Designing a minibinder against an Asp23/Gls24 family protein

A tryptophan on a strand is the landmark of this site on the target, an Asp23/Gls24 family envelope stress response protein from Micrococcales. The 63-residue binder faces it with two helices joined by a loop. All structures and binding outcomes here are computed predictions, not measurements.

Target sequence: MAEGLAPAATRGRTVIDDRVYERTARAATLGASGVVEHRGAGALVGRSLPRVEVRRSDDHVRVRLEVALVWPTPLDAATASVRDAVAGTLARVTGSTVDAVDVTVTHLEPQDRRHR

Starting binder: MSELEEKIEEILEAAREAAMQLFKMYLSGSVKLTPKTLKKLIKQLMESVAKMIMEELEEEEEE

Co-folded model of the target and the binder:
């Protein structure tokens, strides 16, 4: 019969699902107040901020974030907001249990002078 | 007369607040910061302060 005809393409979506986790986390990070994009010096692709690393085990997720923040702004509040937004958005979008969201600040950007 | 002083004070106060927030986050562990990263961030902050102050001084001379 046709049991050997299972389409190979319909069941191998795990790689795409990983990218959804990373894109979701990145979007949530960028949506938080005080977070800015920052491109590091040099030609290395993937050194831009925010940098997102997601690790999955079953339906559990751990996230590590490297962010650039603007100053003067409440930096402590901004990092807490990032952590909460990423955890909440991932849980909502993917249904995963978010075990940790670790935030690291690696760049400070001066506030845009147009506010003067 | 006091306008320049007020601008300088605003810059210094903002930098003080940012530095204290970084230090508190480092000590509390609410944000994972290594001593190396903290040093880098403080350097960035001080360089920005110096630039802002020099720009204010240049504006004072032109007026």

Each variant alters the template, meaning the best binder so far, which stays in place unless a variant beats it.

In the binder, Lys7 has no steady contact, Leu22 rests on target Leu75 and Leu108, and the Ser30 backbone hydrogen-bonds to target Arg83. Do p.Lys7Arg, p.Leu22Gly and p.Ser30Val together improve predicted binding? No, they make it far worse, and no reliable complex emerges. Glycine removes a hydrophobic contact and can loosen a helix, making it a plausible but unproven culprit.

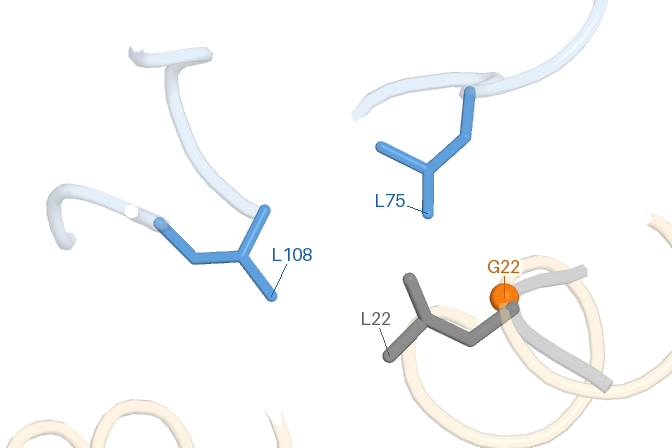
The p.Leu22Gly change beside target Leu75 and Leu108, with the old side chain gray, the new one orange and target residues blue. Here and below, any dashes link polar atoms that lie close in one sampled model; the text counts only contacts that most of the models share.

Binder Gln44 lies against target His107, hydrogen-bonding to it and to the Leu108 backbone. Predicted gain, loss or no change from p.Gln44Thr? Loss, with the binder's placement now uncertain. Threonine is probably too short to reach these partners, and its branching suits a helix less well.

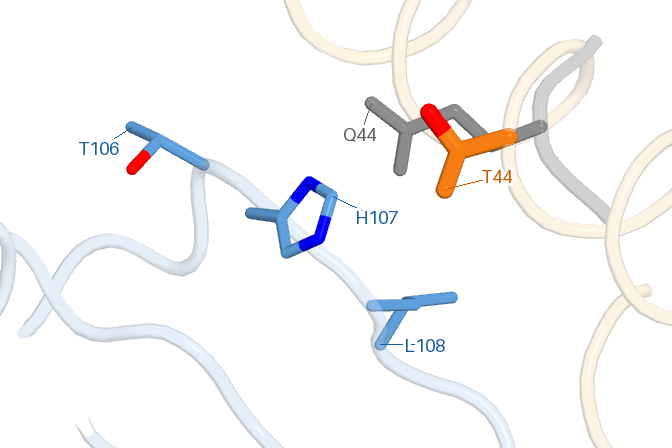
The p.Gln44Thr change near target Thr106, His107 and Leu108.

Besides Ser30's bond to target Arg83, binder Val31 touches target Thr79 and Thr104, and binder Glu55 pairs with target Arg113. Up, down or flat: where do p.Ser30Phe, p.Val31Ala and p.Glu55Pro send modelled binding? Down, leaving no dependable structure. Proline removes a charge and may disrupt the second helix, though either loop change could contribute.

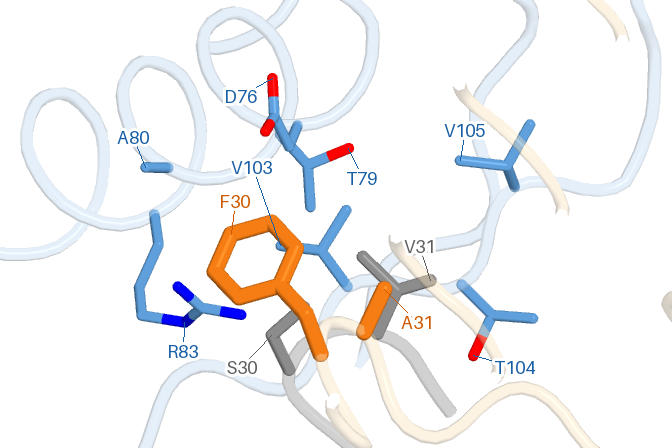
The p.Val31Ala and p.Ser30Phe changes near target Thr79, Arg83 and Thr104.

Binder Lys32 forms a salt bridge with target Asp102, and its backbone bonds to target Val103 and Thr104. How does p.Lys32Asn change predicted affinity? It probably leaves it unchanged. Asparagine keeps only the backbone bond to Val103, and binder Gln44 loses its hydrogen bond to target His107. The salt bridge appears dispensable.

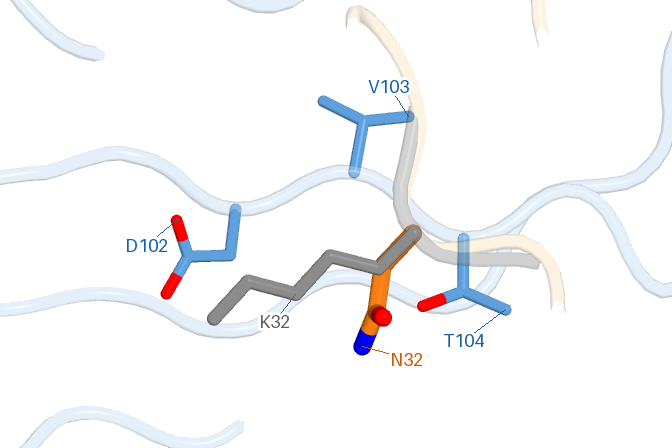
The p.Lys32Asn change beside target Asp102, Val103 and Thr104.

Binder Ser48 nestles against target Trp71 and Pro110. What is the predicted verdict on p.Ser48Trp: tighter, looser or the same? Looser, and the model cannot place the binder with confidence. A bulky indole probably lacks room beside those two rings.

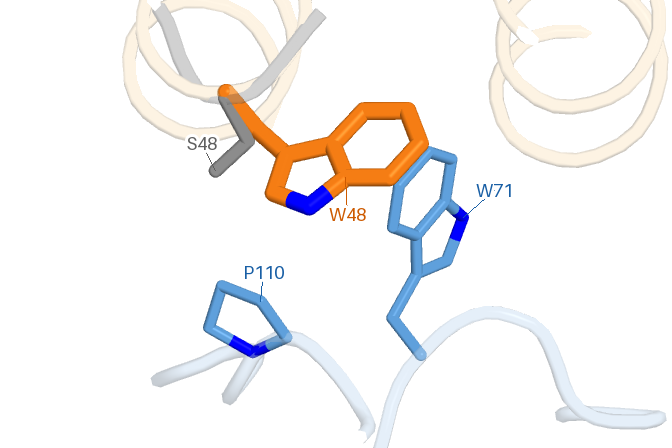
The p.Ser48Trp change beside target Trp71 and Pro110.

Binder Leu57, late in the second helix, makes no lasting contact with the target. Does p.Leu57Ile improve computed binding? No, it is roughly neutral. Isoleucine also stays clear of the interface, so the swap presumably has little to disturb.

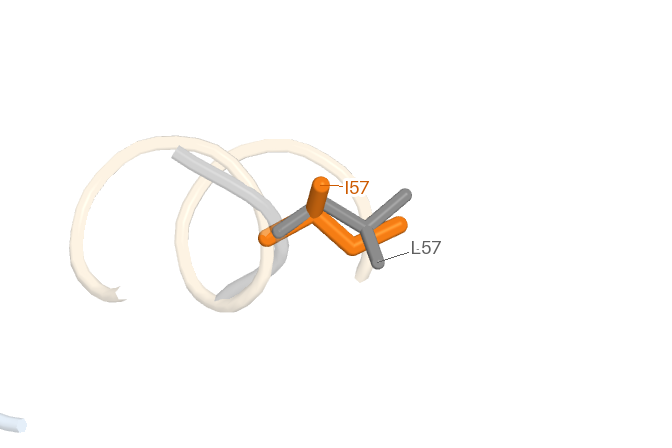
The p.Leu57Ile change, with the old binder laid onto the new pose and no target residue near enough to draw.

Binder Ala14 touches target Pro72, while binder Val31 and Lys32 meet the target around Thr104. Predicted gain, loss or no change from p.Ala14Glu, p.Val31Ala and p.Lys32Asn? Gain, and this becomes the template. Glu14 lies against target Trp71 and Pro72 and forms a salt bridge with target Arg113, as binder Glu10 now does too. Ala31 only grazes the target, and Asn32 hydrogen-bonds to target Thr104. Binder Ser30 trades target Arg83 for Asp76. The new charge pairs are an appealing explanation, but no single change can claim the credit.

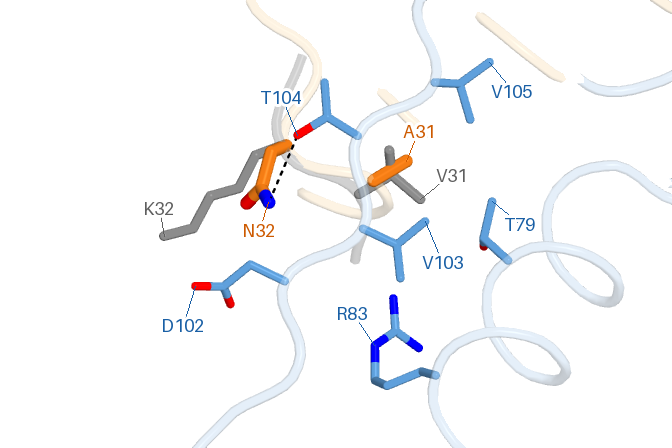
The p.Val31Ala and p.Lys32Asn changes near target Thr79 and the strand from Asp102 to Val105.

Binder Ala15 touches target Trp71, Asn32 bonds to target Thr104, and Gln44 bonds to target His107 and Leu108. Up, down or flat: how do p.Ala15Gly, p.Asn32Ser and p.Gln44Glu affect predicted binding? Down. All three new residues merely brush the target. Glycine may weaken both the helix and its fit against the tryptophan, but the effects cannot be separated here.

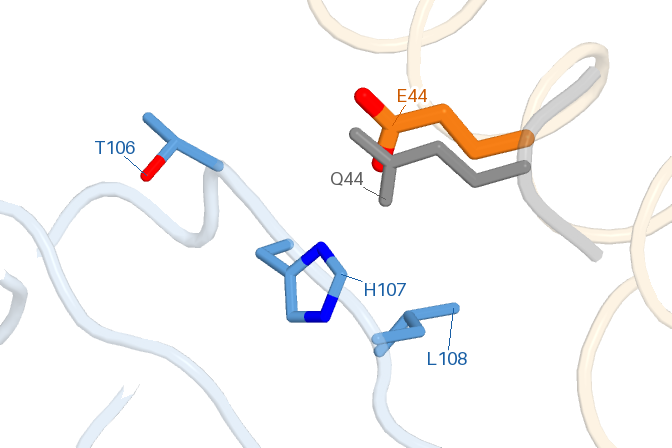
The p.Gln44Glu change near target Thr106, His107 and Leu108.

Binder Leu22 sits in the first helix, against target Leu75 and Leu108. How does p.Leu22Pro change modelled affinity? It probably lowers it sharply, and no credible complex remains. Proline lacks the backbone hydrogen a helix needs and, like glycine earlier, probably cannot replace leucine's hydrophobic reach.

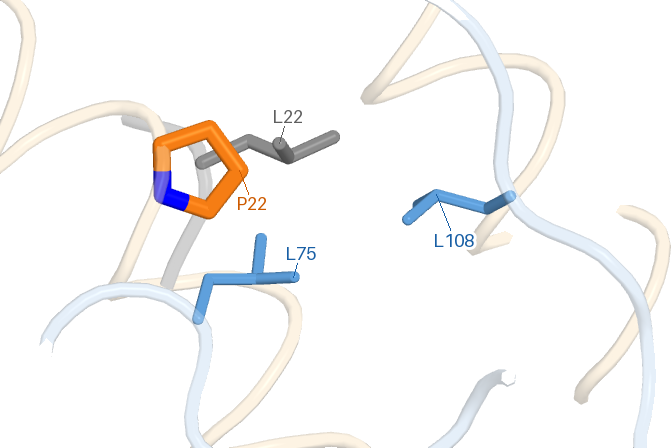
The p.Leu22Pro change beside target Leu75 and Leu108.

Binder Ala31 lightly meets the target near Val105, and binder Leu41 covers target Val105, Thr106 and His107. Are p.Ala31Ser and p.Leu41Tyr predicted to give tighter, looser or the same binding? Much looser, with no trustworthy arrangement of the chains. Tyrosine may crowd the strand, or serine's hydroxyl may suit its surroundings poorly.

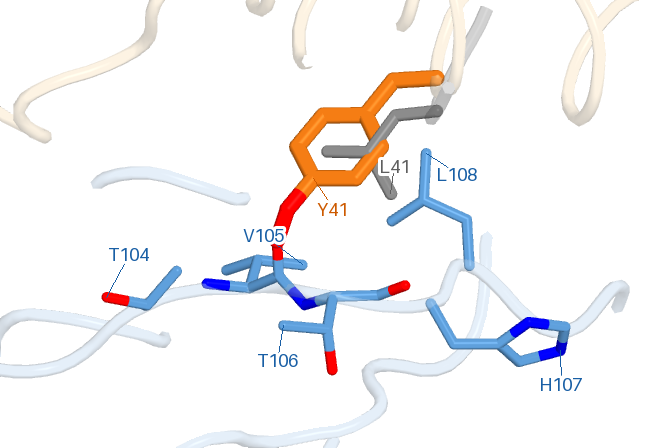
The p.Leu41Tyr change along the target from Thr104 to Leu108.

Binder Leu45 leans on target Trp71, while Leu57 remains outside the interface. Do p.Leu45Val and p.Leu57Ile improve predicted binding? Yes, and both enter the template. Val45 still touches the tryptophan, binder Leu41 regains an earlier contact with target Leu108, and binder Met52 reaches target Arg113. Ile57 touches nothing on the target and was neutral alone in the starting binder. That points toward the smaller valine letting the helix settle closer, although it is not tested by itself.

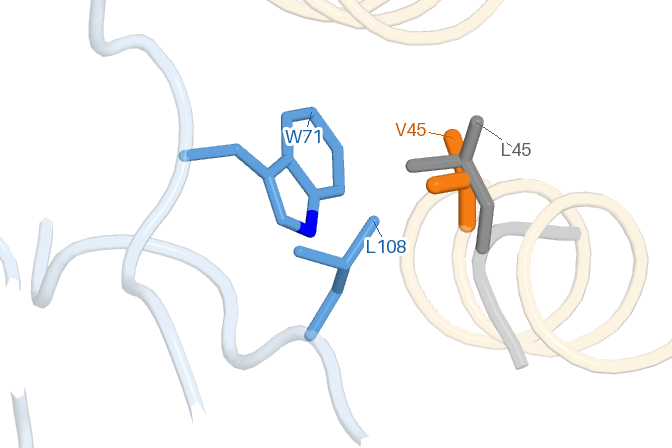
The p.Leu45Val change beside target Trp71 and Leu108.

Binder Ala18 sets its methyl group against target Trp71. Predicted gain, loss or no change from p.Ala18Ser? A large loss. Serine keeps the contact and even hydrogen-bonds to the tryptophan, but binder Glu10 and Glu14 lose their salt bridges to target Arg113, and binder Gln21 loses its bond to target Thr73. Binder Glu56 picks up Arg113 instead. The hydroxyl probably upsets a snug nonpolar fit and shifts the first helix.

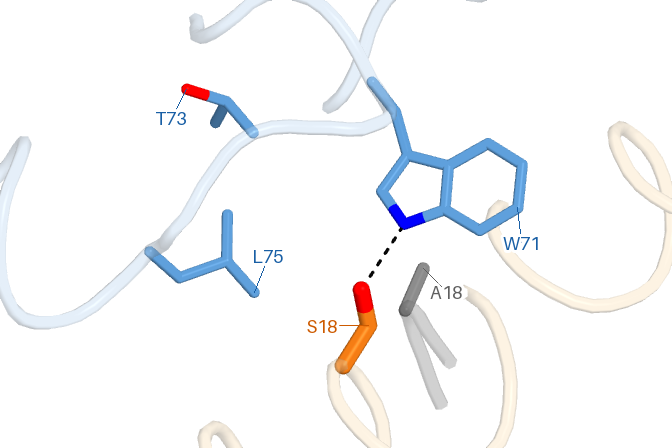
The p.Ala18Ser change near target Trp71, Thr73 and Leu75.

In this template, binder Ser48 touches only target Pro110. Up, down or flat: what does p.Ser48Asp do to computed binding? Down. Aspartate contacts both Trp71 and Pro110 on the target, while binder Glu14 slips off the tryptophan. A charge is probably costly beside these rings, and both replacements at this position suggest there is little spare room.

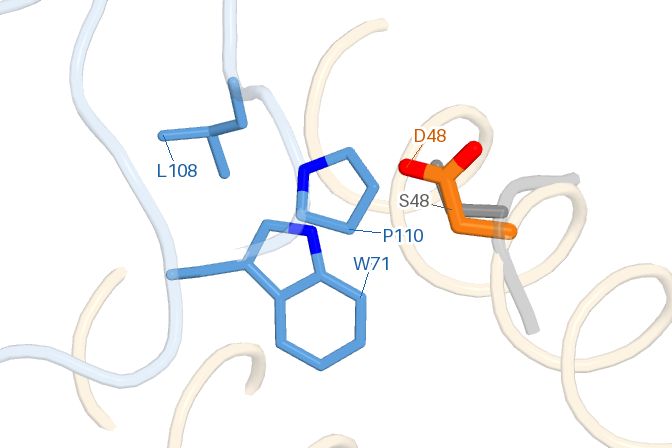
The p.Ser48Asp change near target Trp71, Leu108 and Pro110.

Binder Met25 lies across target Leu75 and Asp76. How does p.Met25Glu change predicted affinity? It probably lowers it greatly, and the model finds no convincing placement. Glutamate would set a negative charge against a leucine and next to an aspartate, likely spoiling the packing and adding repulsion.

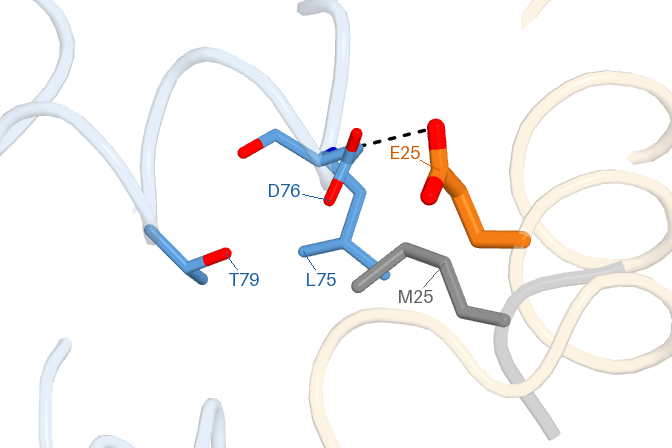
The p.Met25Glu change near target Leu75, Asp76 and Thr79.

Binder Gln44 still bonds to target His107 and the Leu108 backbone. What is the predicted verdict on p.Gln44Glu alone: tighter, looser or the same? Tighter, and it joins the template. Glutamate keeps the same contacts, while binder Ala31 settles onto target Val105 and binder Glu56 pairs with target Arg113. Unlike threonine, it retains glutamine's reach, and its carboxylate may accept hydrogen bonds more strongly. Its earlier setback may therefore stem from the accompanying changes or the different template.

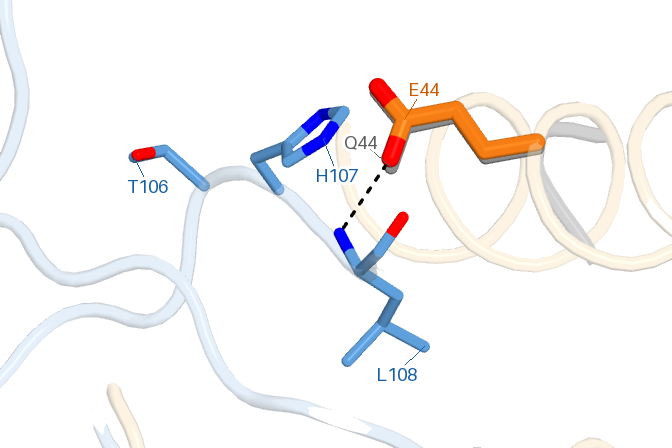
The p.Gln44Glu change beside target Thr106, His107 and Leu108.

Binder Glu9 has no stable contact, Glu44 bonds to target His107 and Leu108, and Met52 spans target Trp71, Pro110 and Arg113. Do p.Glu9Met, p.Glu44Met and p.Met52Leu improve modelled binding? No, they are roughly neutral and are not kept. Met9 stays away from the target, Met44 rests on His107 without hydrogen bonds, and Leu52 touches only Pro110 and Arg113. The contacts do not explain why these losses cost so little, though methionine does preserve length at position 44.

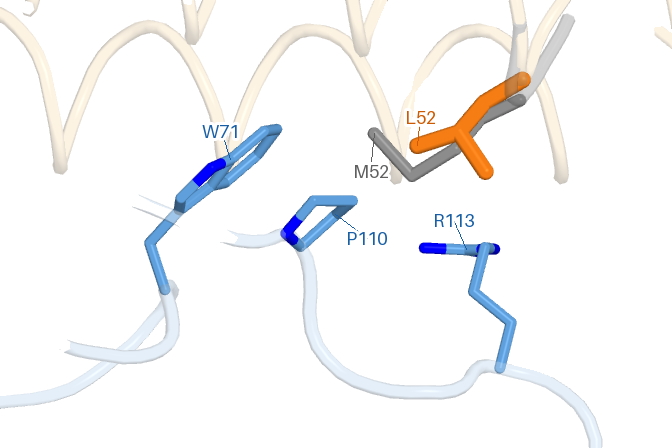
The p.Met52Leu change near target Trp71, Pro110 and Arg113.

The best design overall carries p.Ala14Glu, p.Val31Ala, p.Lys32Asn, p.Gln44Glu, p.Leu45Val and p.Leu57Ile. Its interface is confidently modelled, and its predicted binding is far better than the starting binder's.

Final binder: MSELEEKIEEILEEAREAAMQLFKMYLSGSANLTPKTLKKLIKEVMESVAKMIMEEIEEEEEE

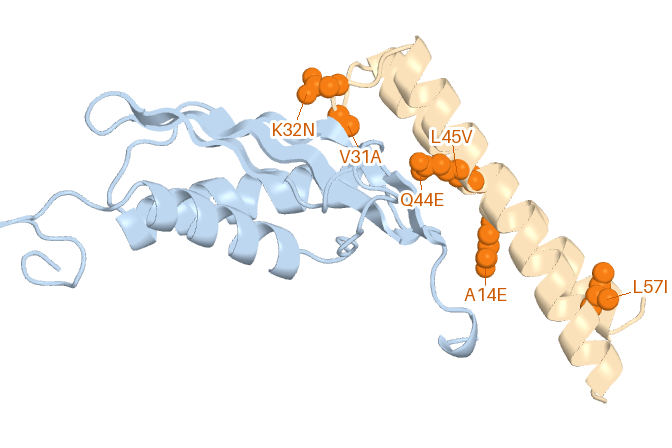
The final complex, with the target pale blue, the binder pale orange and side chains that differ from the start as orange spheres.

What does this target want from a binder? The predictions favor compact side chains around target Trp71 and Pro110: alanine at binder positions 15 and 18, valine at 45 and serine at 48. They favor hydrophobic Leu22 and Met25 against target Leu75, and Leu41 along the target from Val105 to Leu108. Binder position 44 does best with a long side chain, preferably glutamate, facing target His107. Binder glutamates 10, 14 and 56 pair with target Arg113, and the loop's Ala31 and Asn32 meet the target strand, though their individual benefits are unproven. The predictions disfavor a hydroxyl at binder position 18, bulk or negative charge at 48, an acid at 25, threonine at 44, and proline or glycine in the contacting helices.